The chemical problem at this site is to cover greasy side chains on a target's helices and strands while accommodating the charged groups and exposed backbone of nearby loops. The target is a bacterial nucleotidyl transferase of the AbiEii/AbiGii toxin family, and the binder is a helical minibinder of 87 residues. All structures and binding effects here are computed predictions, not measurements.

Target sequence: MATVKLEAVLIGNAAAALQGAPVTTVDFDFLFRKTPRNMVKLKALAKTLRAMVLRPYYPASDLYRLVREDDGLQVDFMGTIHGVRSFAGLRDRSSTVDVGGATVRVASLIDVVRSKRAARRPRDLAVLDLLEKSLAKASRSKN

Starting binder: MSFRERTVRMKVKGGLKLMKKRNPKAYKEYMDAVKKENANVFSEAALQALALKYPKAMFNFMKYLTGFVVGLLFGSEEERKEMLSFI

Predicted complex (target, then binder):
């Protein structure tokens, strides 16, 4: 079986929620390493899913939005995010979470905070206090 | 309705159906907040308010939504059909 597997890490508020922060979202964003090979994998994934690939912020961002109307699939794949220097570093700090019979790699809370601080969007700033409190509590628990 | 609104409604509908079953109190508070805002079926503000008050229910809601997305991305056609029939 020729399975095209794209390595990706869940980021953003969904990642923060799965790390235990008291936040919610209905948007799902994945970070991937943007290489020519991974672009082939992303396009192959979209084709397998019968999803369209949109570029809503072209050329300003590396956001690729996969959408399929008939069952409500919408997922963003990002080649870069603010505040994080490398995919490998973010992946190494990430954890694997069980989500009902499947698993997903989830960014650490510290990387979500770094990204939101660097982006400084009003939406991100609105939740930063909650996330930073969650991060501080997690640090104290380890001690 | 816009494309984003349709896809959001499908994900939220499924998560709300599960919330109604597992925590009817949280579900009722969400639906009351949506109604008071004169919103459709979706309110980010109402969901965020529930995350503070019902942290376990909202963690389970987020697990469901994440599992829904991962299932659509990597699930078999049969598994996707079963998931969509639930909502």
């Amino acid at each position: 079986m020729a399975t095209v597997k794209l390595e990706a890490v869940l980021i953003g508020n969904a990642a923060a929620a799965l790390q235990g922060a008291p936040v919610t979202t209905v948007d799902f964003d994945f970070l991937f390493r943007k290489t020519p090979r991974n672009m082939v994998k992303l396009k192959a994934l979209a084709k397998t899913l019968r999803a369209m690939v949109l570029r809503p912020y072209y050329p300003a961002s590396d956001l690729y939005r996969l959408v399929r109307e008939d069952d409500g699939l919408q997922v963003d794949f990002m080649g870069t995010i603010h505040g994080v220097r490398s995919f490998a570093g973010l992946r190494d700090r990430s954890s694997t979470v069980d989500v009902g019979g499947a698993t997903v790699r989830v960014a650490s809370l510290i990387d979500v905070v770094r990204s939101k601080r660097a982006a400084r969007r009003p939406r991100d700033l609105a939740v930063l206090d909650l996330l930073e409190k969650s991060l501080a509590k997690a640090s104290r628990s380890k001690n | 309705m816009s494309f984003r609104e349709r896809t959001v409604r499908m994900k939220v509908k499924g998560g709300l159906k599960l919330m109604k079953k597992r925590n009817p109190k949280a579900y009722k508070e969400y639906m009351d907040a949506v109604k008071k805002e004169n919103a459709n079926v979706f309110s980010e503000a109402a969901l965020q308010a529930l995350a503070l008050k019902y942290p376990k229910a909202m963690f389970n809601f987020m697990k469901y939504l994440t599992g829904f997305v991962v299932g659509l991305l990597f699930g078999s056609e049969e598994e996707r059909k079963e998931m969509l029939s639930f909502i």

Each candidate alters the parent sequence, the best design so far. Changed residues belong to the binder, and the residues they touch belong to the target.

## Candidate 1

Q: Met58, in helix 4, rests on target Thr24, while loop residue Ser76 has no steady contact. What consequence does M58S+S76T have for predicted binding?

A: Predicted binding becomes stronger, and this becomes the parent sequence. Ser58 only grazes Val23 and Thr24, and Thr76 stays clear of the target. The contacts do not explain the gain.

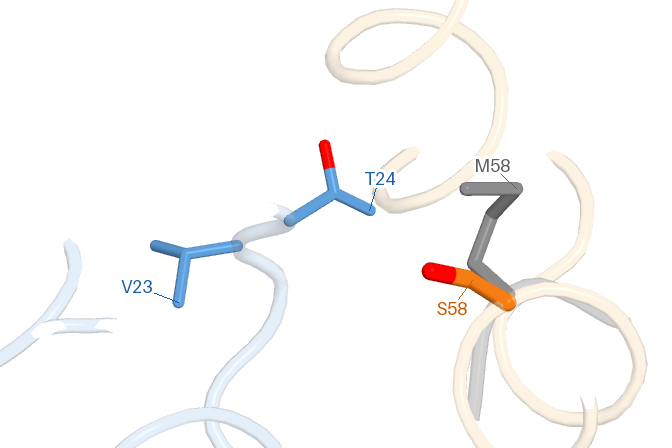
M58S beside target Val23 and Thr24, with the old side chain gray, the new one orange and target residues blue. Throughout, dashed lines are the polar contacts of just the one model drawn; the text counts only contacts that most of the models share.

## Candidate 2

Q: Leu52, in helix 3, touches target Pro22 and Leu130. Met62 lies against Ala14, Ala17, Thr24, Thr25 and Phe28. Assume L52M+M62F is introduced. Is binding predicted to drop?

A: Yes, it is predicted to drop sharply. Met52 keeps both partners, and Phe62 trades Thr24 for Leu18, but the binder shifts and loses helix 1 contacts. A rigid ring may fit less easily here than flexible methionine.

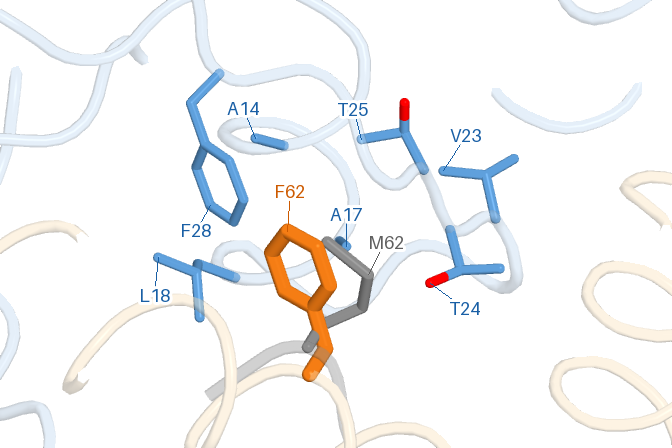
M62F among target Ala14, Ala17, Leu18, Thr24, Thr25 and Phe28.

## Candidate 3

Q: In helix 1, Phe3 touches target Val67 and Glu69, and Thr7 touches Gly72. What verdict would you give F3M+T7S?

A: Favourable; predicted binding goes up, and both changes are carried forward. Met3 keeps the same partners, while Ser7 adds a hydrogen bond to the Gly72 backbone. A small hydroxyl side chain plausibly suits this close approach, though either change could be responsible.

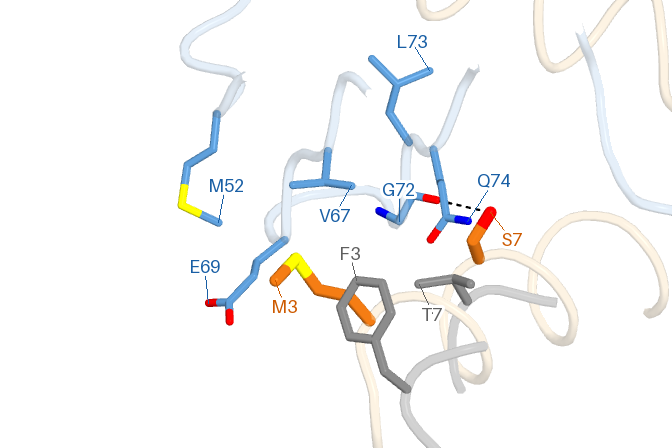
F3M+T7S near target Val67, Glu69 and Gly72, with the old binder laid onto the new pose.

## Candidate 4

Q: Val8 touches target Val26, Met10 touches Asp71, and Thr66, in helix 4, meets Leu18, Phe28 and Val99. Hypothetically, would V8M+M10L+T66I make binding worse or better?

A: Much worse, by prediction. Ile66 adds Ala14, but the binder moves: Met8 only brushes Gly100, Leu10 loses contact, and binder Arg4 loses its salt bridge to Asp27. Extra bulk at position 66 is one possible cause.

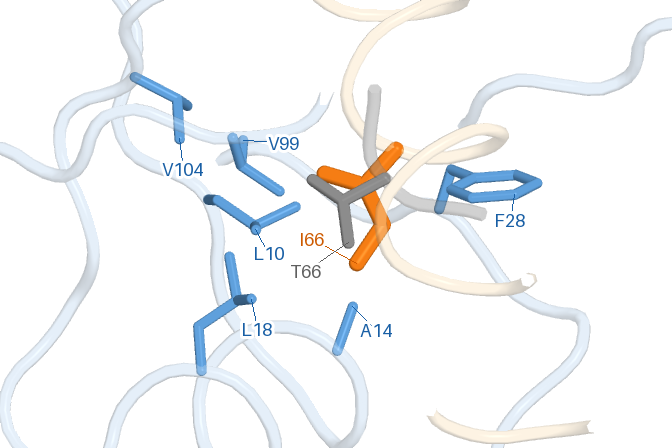
T66I among target Ala14, Leu18, Phe28 and Val99.

## Candidate 5

Q: Leu47 touches target Thr24, Leu52 touches Pro22 and Leu130, and binder Leu73 sits against Phe30, Val75 and Phe77. Does L47H+L52V+L73M retain, exceed or fall short of the parent sequence's predicted binding?

A: It falls short in the prediction. His47 keeps Thr24, but Val52 is apparently too short to reach its partners. Met73 gives up Phe30 and gains target Leu49 and Leu73. Lost hydrophobic packing may explain the decline.

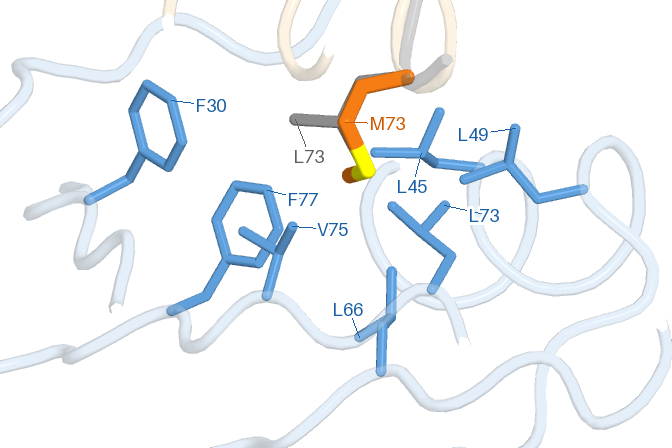
L73M near target Phe30, Leu49, Leu73, Val75 and Phe77.

## Candidate 6

Q: Arg4 forms a salt bridge with target Asp27 and touches Gln74, while Ala51 meets Pro22 and Val23. Is R4Q+A51V neutral for binding?

A: No, it is predicted to be detrimental. Val51 adds Thr24, but uncharged Gln4 holds no steady contact. Losing the charge pair is a likely cost, although the larger valine may also contribute.

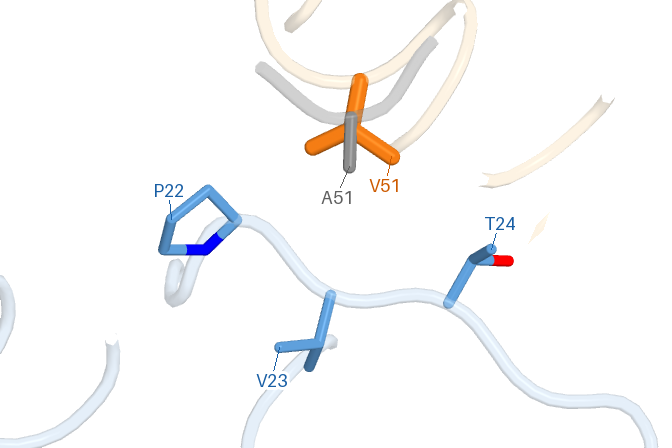
A51V beside target Pro22, Val23 and Thr24.

## Candidate 7

Q: Arg4 pairs with target Asp27, and Glu44, in helix 3, has no steady partner. What does R4Y+E44R do to predicted binding?

A: Predicted binding becomes far weaker. Arg44 takes over the salt bridge to Asp27 but sits near positively charged Arg123. The binder shifts, Tyr4 lands on Gly101, and binder Ser7 loses its hydrogen bond. The charge pair seems to depend on which helix supplies it.

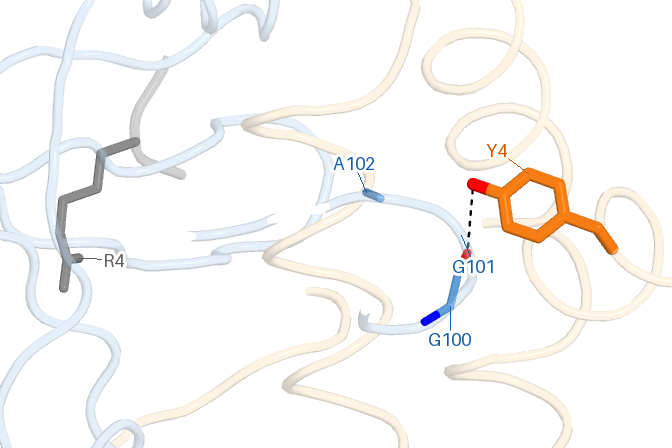
R4Y near target Gly100, Gly101 and Ala102, with the old binder laid onto the new pose.

## Candidate 8

Q: Ser7 hydrogen-bonds to the backbone of target Gly72, and Leu84, in helix 5, touches Asp71. Assuming S7I+L84E is introduced, is binding predicted to drop?

A: Yes, it is predicted to drop. Ile7 lies against target Asp71, Gly72 and Leu73, but its side chain cannot hydrogen-bond. Glu84 forms salt bridges with Arg50 and Arg68. These may not compensate for placing a bulky, nonpolar group against the backbone.

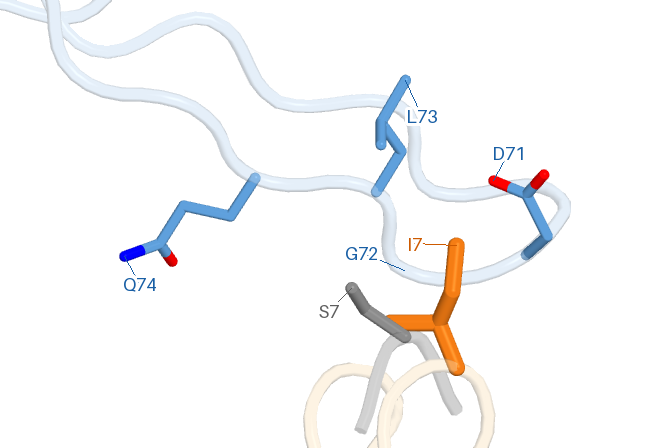
S7I beside target Asp71, Gly72, Leu73 and Gln74.

## Candidate 9

Q: Glu44 has no steady contact, and binder Leu73 nestles against target Phe30, Val75 and Phe77. What is your verdict on E44K+L73Y?

A: Strongly unfavourable; predicted binding goes down. Tyr73 leaves Phe30 and reaches Leu45, Leu49 and Leu66. Lys44 pairs with Asp27, while binder Arg4 loses that partner and the binder moves. An oversized ring or competition for Asp27 could be responsible.

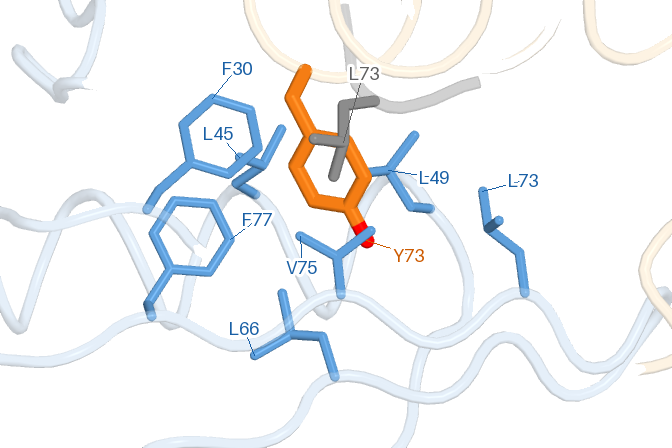
L73Y among target Phe30, Leu45, Leu49, Leu66, Val75 and Phe77.

## Candidate 10

Q: In helix 4, Val69 touches target Phe28, and Leu73 touches Phe30, Val75 and Phe77. Would V69Y+L73F make the binder worse or better?

A: Worse, in the model. Tyr69 adds Val75, while Phe73 exchanges Phe30 and Phe77 for Leu49, Arg68 and Gln74. Binder Met3 loses Val67 and Glu69. Two rings may crowd a surface that accommodates smaller aliphatic groups.

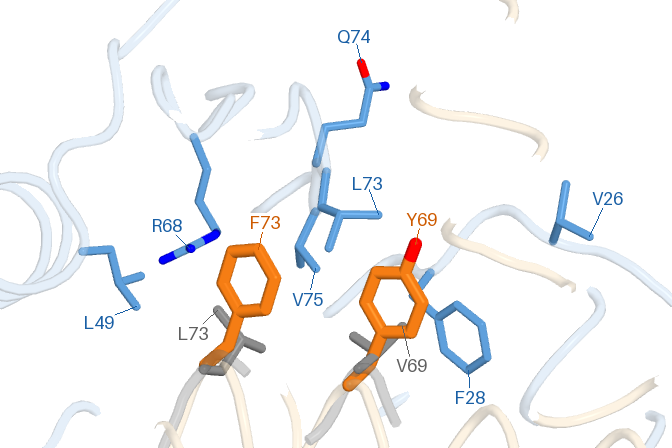
V69Y+L73F near target Phe28, Leu49, Arg68, Gln74 and Val75.

## Candidate 11

Q: Binder Leu73 occupies its hydrophobic patch, and Arg80, in helix 5, lies near the like charge of target Arg68. Does L73K+R80Y retain, exceed or fall short of the parent sequence's predicted binding?

A: It is predicted to fall far short. The binder repositions, Lys73 has no steady contact, and Tyr80 only skims Gly101 and Ala102. Burying a charge in the greasy patch probably costs more than relieving the repulsion gains.

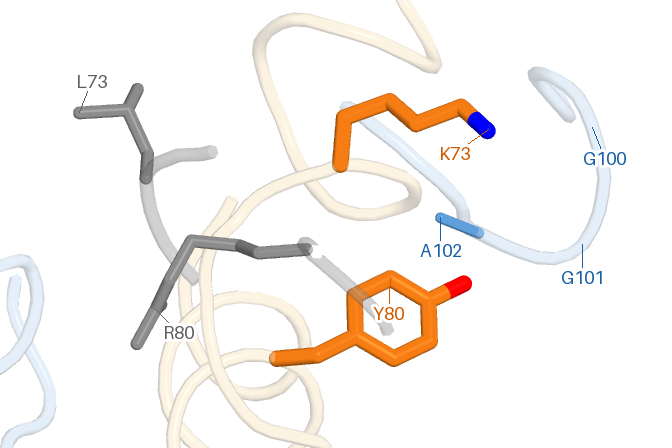
L73K+R80Y with target Gly100, Gly101 and Ala102, the old binder laid onto the new pose.

## Candidate 12

Q: In helix 4, Phe59 touches target Leu18, and Leu72 touches target Leu73. Is F59I+L72K a neutral change?

A: No, predicted binding suffers. Ile59 leaves Leu18 and only brushes Ala17 and Gly20. Lys72 pairs with Asp71 but also approaches Arg68. Lost ring packing and charge repulsion may outweigh the new salt bridge.

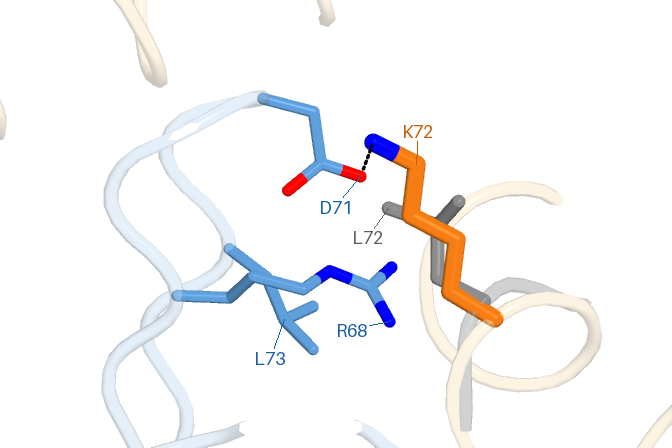
L72K beside target Arg68, Asp71 and Leu73.

## Candidate 13

Q: Val8 touches target Val26, loop residue Ser43 has no steady contact, and Phe74, in helix 4, touches Leu45. What consequence does V8M+S43N+F74Y have for predicted binding?

A: Predicted binding becomes stronger, and all three changes enter the parent sequence. Met8 keeps Val26, and Asn43 has no steady partner. Tyr74 hydrogen-bonds to the Leu6 backbone, and binder Arg6 and Ser7 gain bonds to the backbone of Asp70 and Gln74, respectively. The tyrosine hydroxyl may supply an anchor that phenylalanine cannot, though its effect is not isolated.

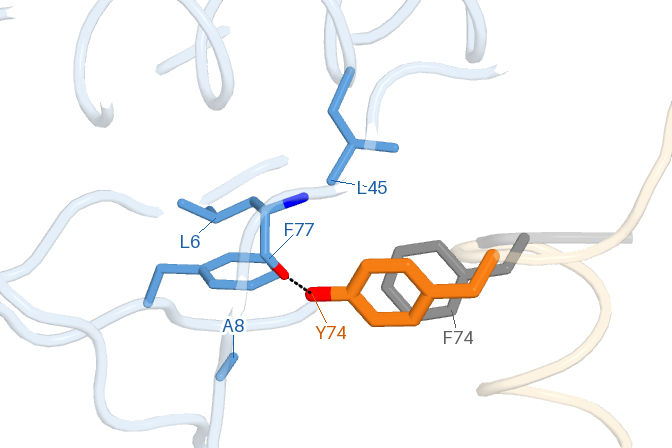
F74Y near target Leu6, Ala8, Leu45 and Phe77.

## Candidate 14

Q: Met3 touches target Val67, Glu69 and Gly72. Lys11 rests on Phe28 and hydrogen-bonds to the backbone of Val26 and Gln74, as Tyr74 does to Leu6. With M3A+K11D+Y74R, is binding predicted to drop?

A: Yes, it is predicted to drop steeply. The binder shifts, Ala3 hardly reaches Glu69, Asp11 loses contact, and Arg74 bonds to the Thr103 backbone instead. Short, acidic aspartate cannot donate lysine's hydrogen bonds, but all three losses may matter.

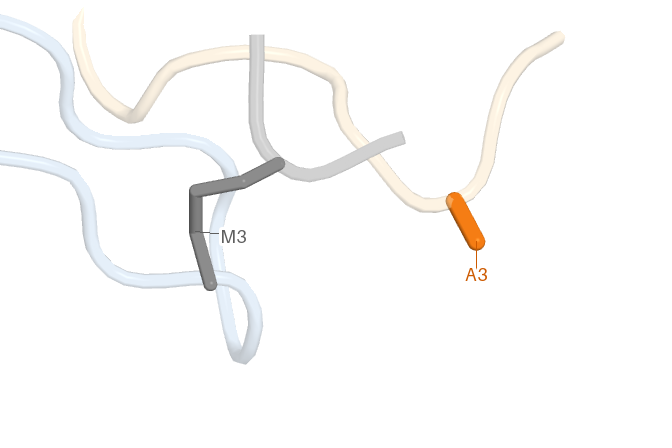
M3A, with the old binder laid onto the new pose and no target residue close enough to draw.

## Candidate 15

Q: Loop residue Asn40 has no steady contact, and Thr66 meets target Leu18, Phe28 and Val99. What verdict would you give N40D+T66I?

A: Very unfavourable; predicted binding goes down. Asp40 stays clear of the target, while Ile66 gains Leu10 and Ala14 but loses Val99. Both candidates carrying T66I fare badly, suggesting that isoleucine fits poorly despite its greasy neighbours, although it is never tested alone.

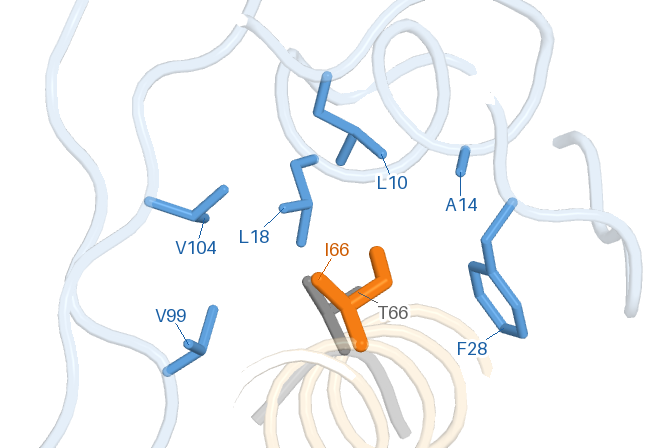
T66I among target Leu10, Ala14, Leu18, Phe28 and Val99.

## Candidate 16

Q: Ser7 hydrogen-bonds to the backbone of target Gly72 and Gln74, and Leu65, in helix 4, covers Val26 and Phe28. Hypothetically, would S7G+L65K make binding worse or better?

A: Neither; predicted binding is about level, and the parent sequence stays. Gly7 makes only glancing contacts, while Lys65 hydrogen-bonds to Thr24 and the Thr25 backbone. These bonds may offset the losses, or smallness may matter more than the hydroxyl at position 7.

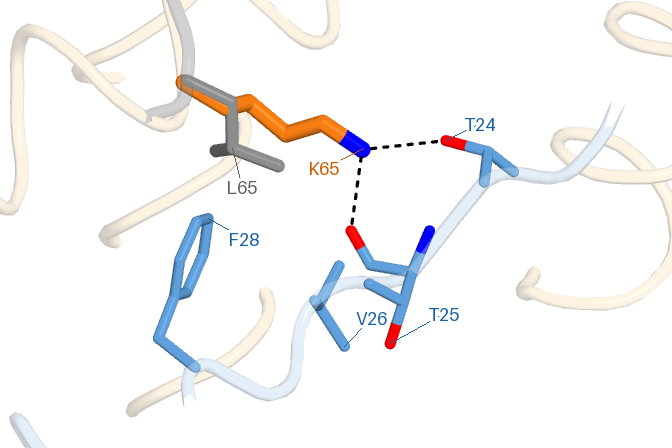
L65K beside target Thr24, Thr25, Val26 and Phe28.

## What the predictions favor

The best design is candidate 13, which carries F3M+T7S+V8M+S43N+M58S+F74Y+S76T. It is predicted to bind far better than the start, with a confidently modelled interface.

Final binder: MSMRERSMRMKVKGGLKLMKKRNPKAYKEYMDAVKKENANVFNEAALQALALKYPKASFNFMKYLTGFVVGLLYGTEEERKEMLSFI

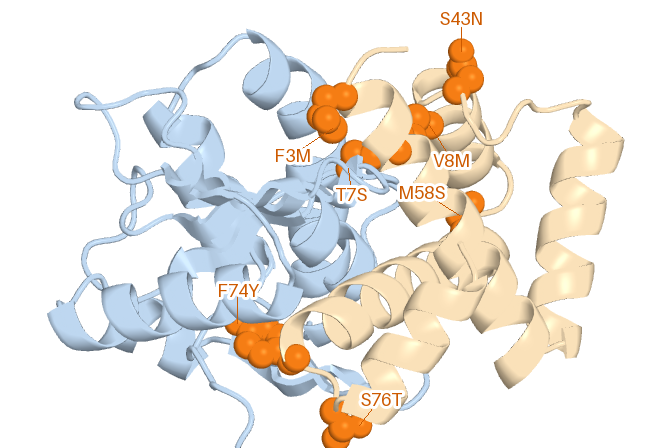
The final complex, with the target pale blue, the binder pale orange and side chains that differ from the start as orange spheres.

Because changes come in groups, each positional preference is an inference. On binder helix 4, the predictions favor closely fitted packing: aromatic Phe59 on target Ala17 and Leu18, flexible Met62 by Ala14, compact Thr66 and Val69 on Phe28, and Leu73 on Phe30 and Val75. Tyr74 adds a hydrogen bond to the target's backbone. On helix 3, position 52 appears to need leucine's reach to target Leu130.

On helix 1, they favor Met3 against target Val67, positively charged Arg4 opposite Asp27, a small residue at position 7, and long Lys11 donating hydrogen bonds to the backbone.

They disfavor extra bulk at binder positions 7, 62, 66 and 69, rings or charge at position 73, and a positive charge at position 44 that competes for target Asp27. New contacts seem to offer little when they displace helix 1 from its existing partners.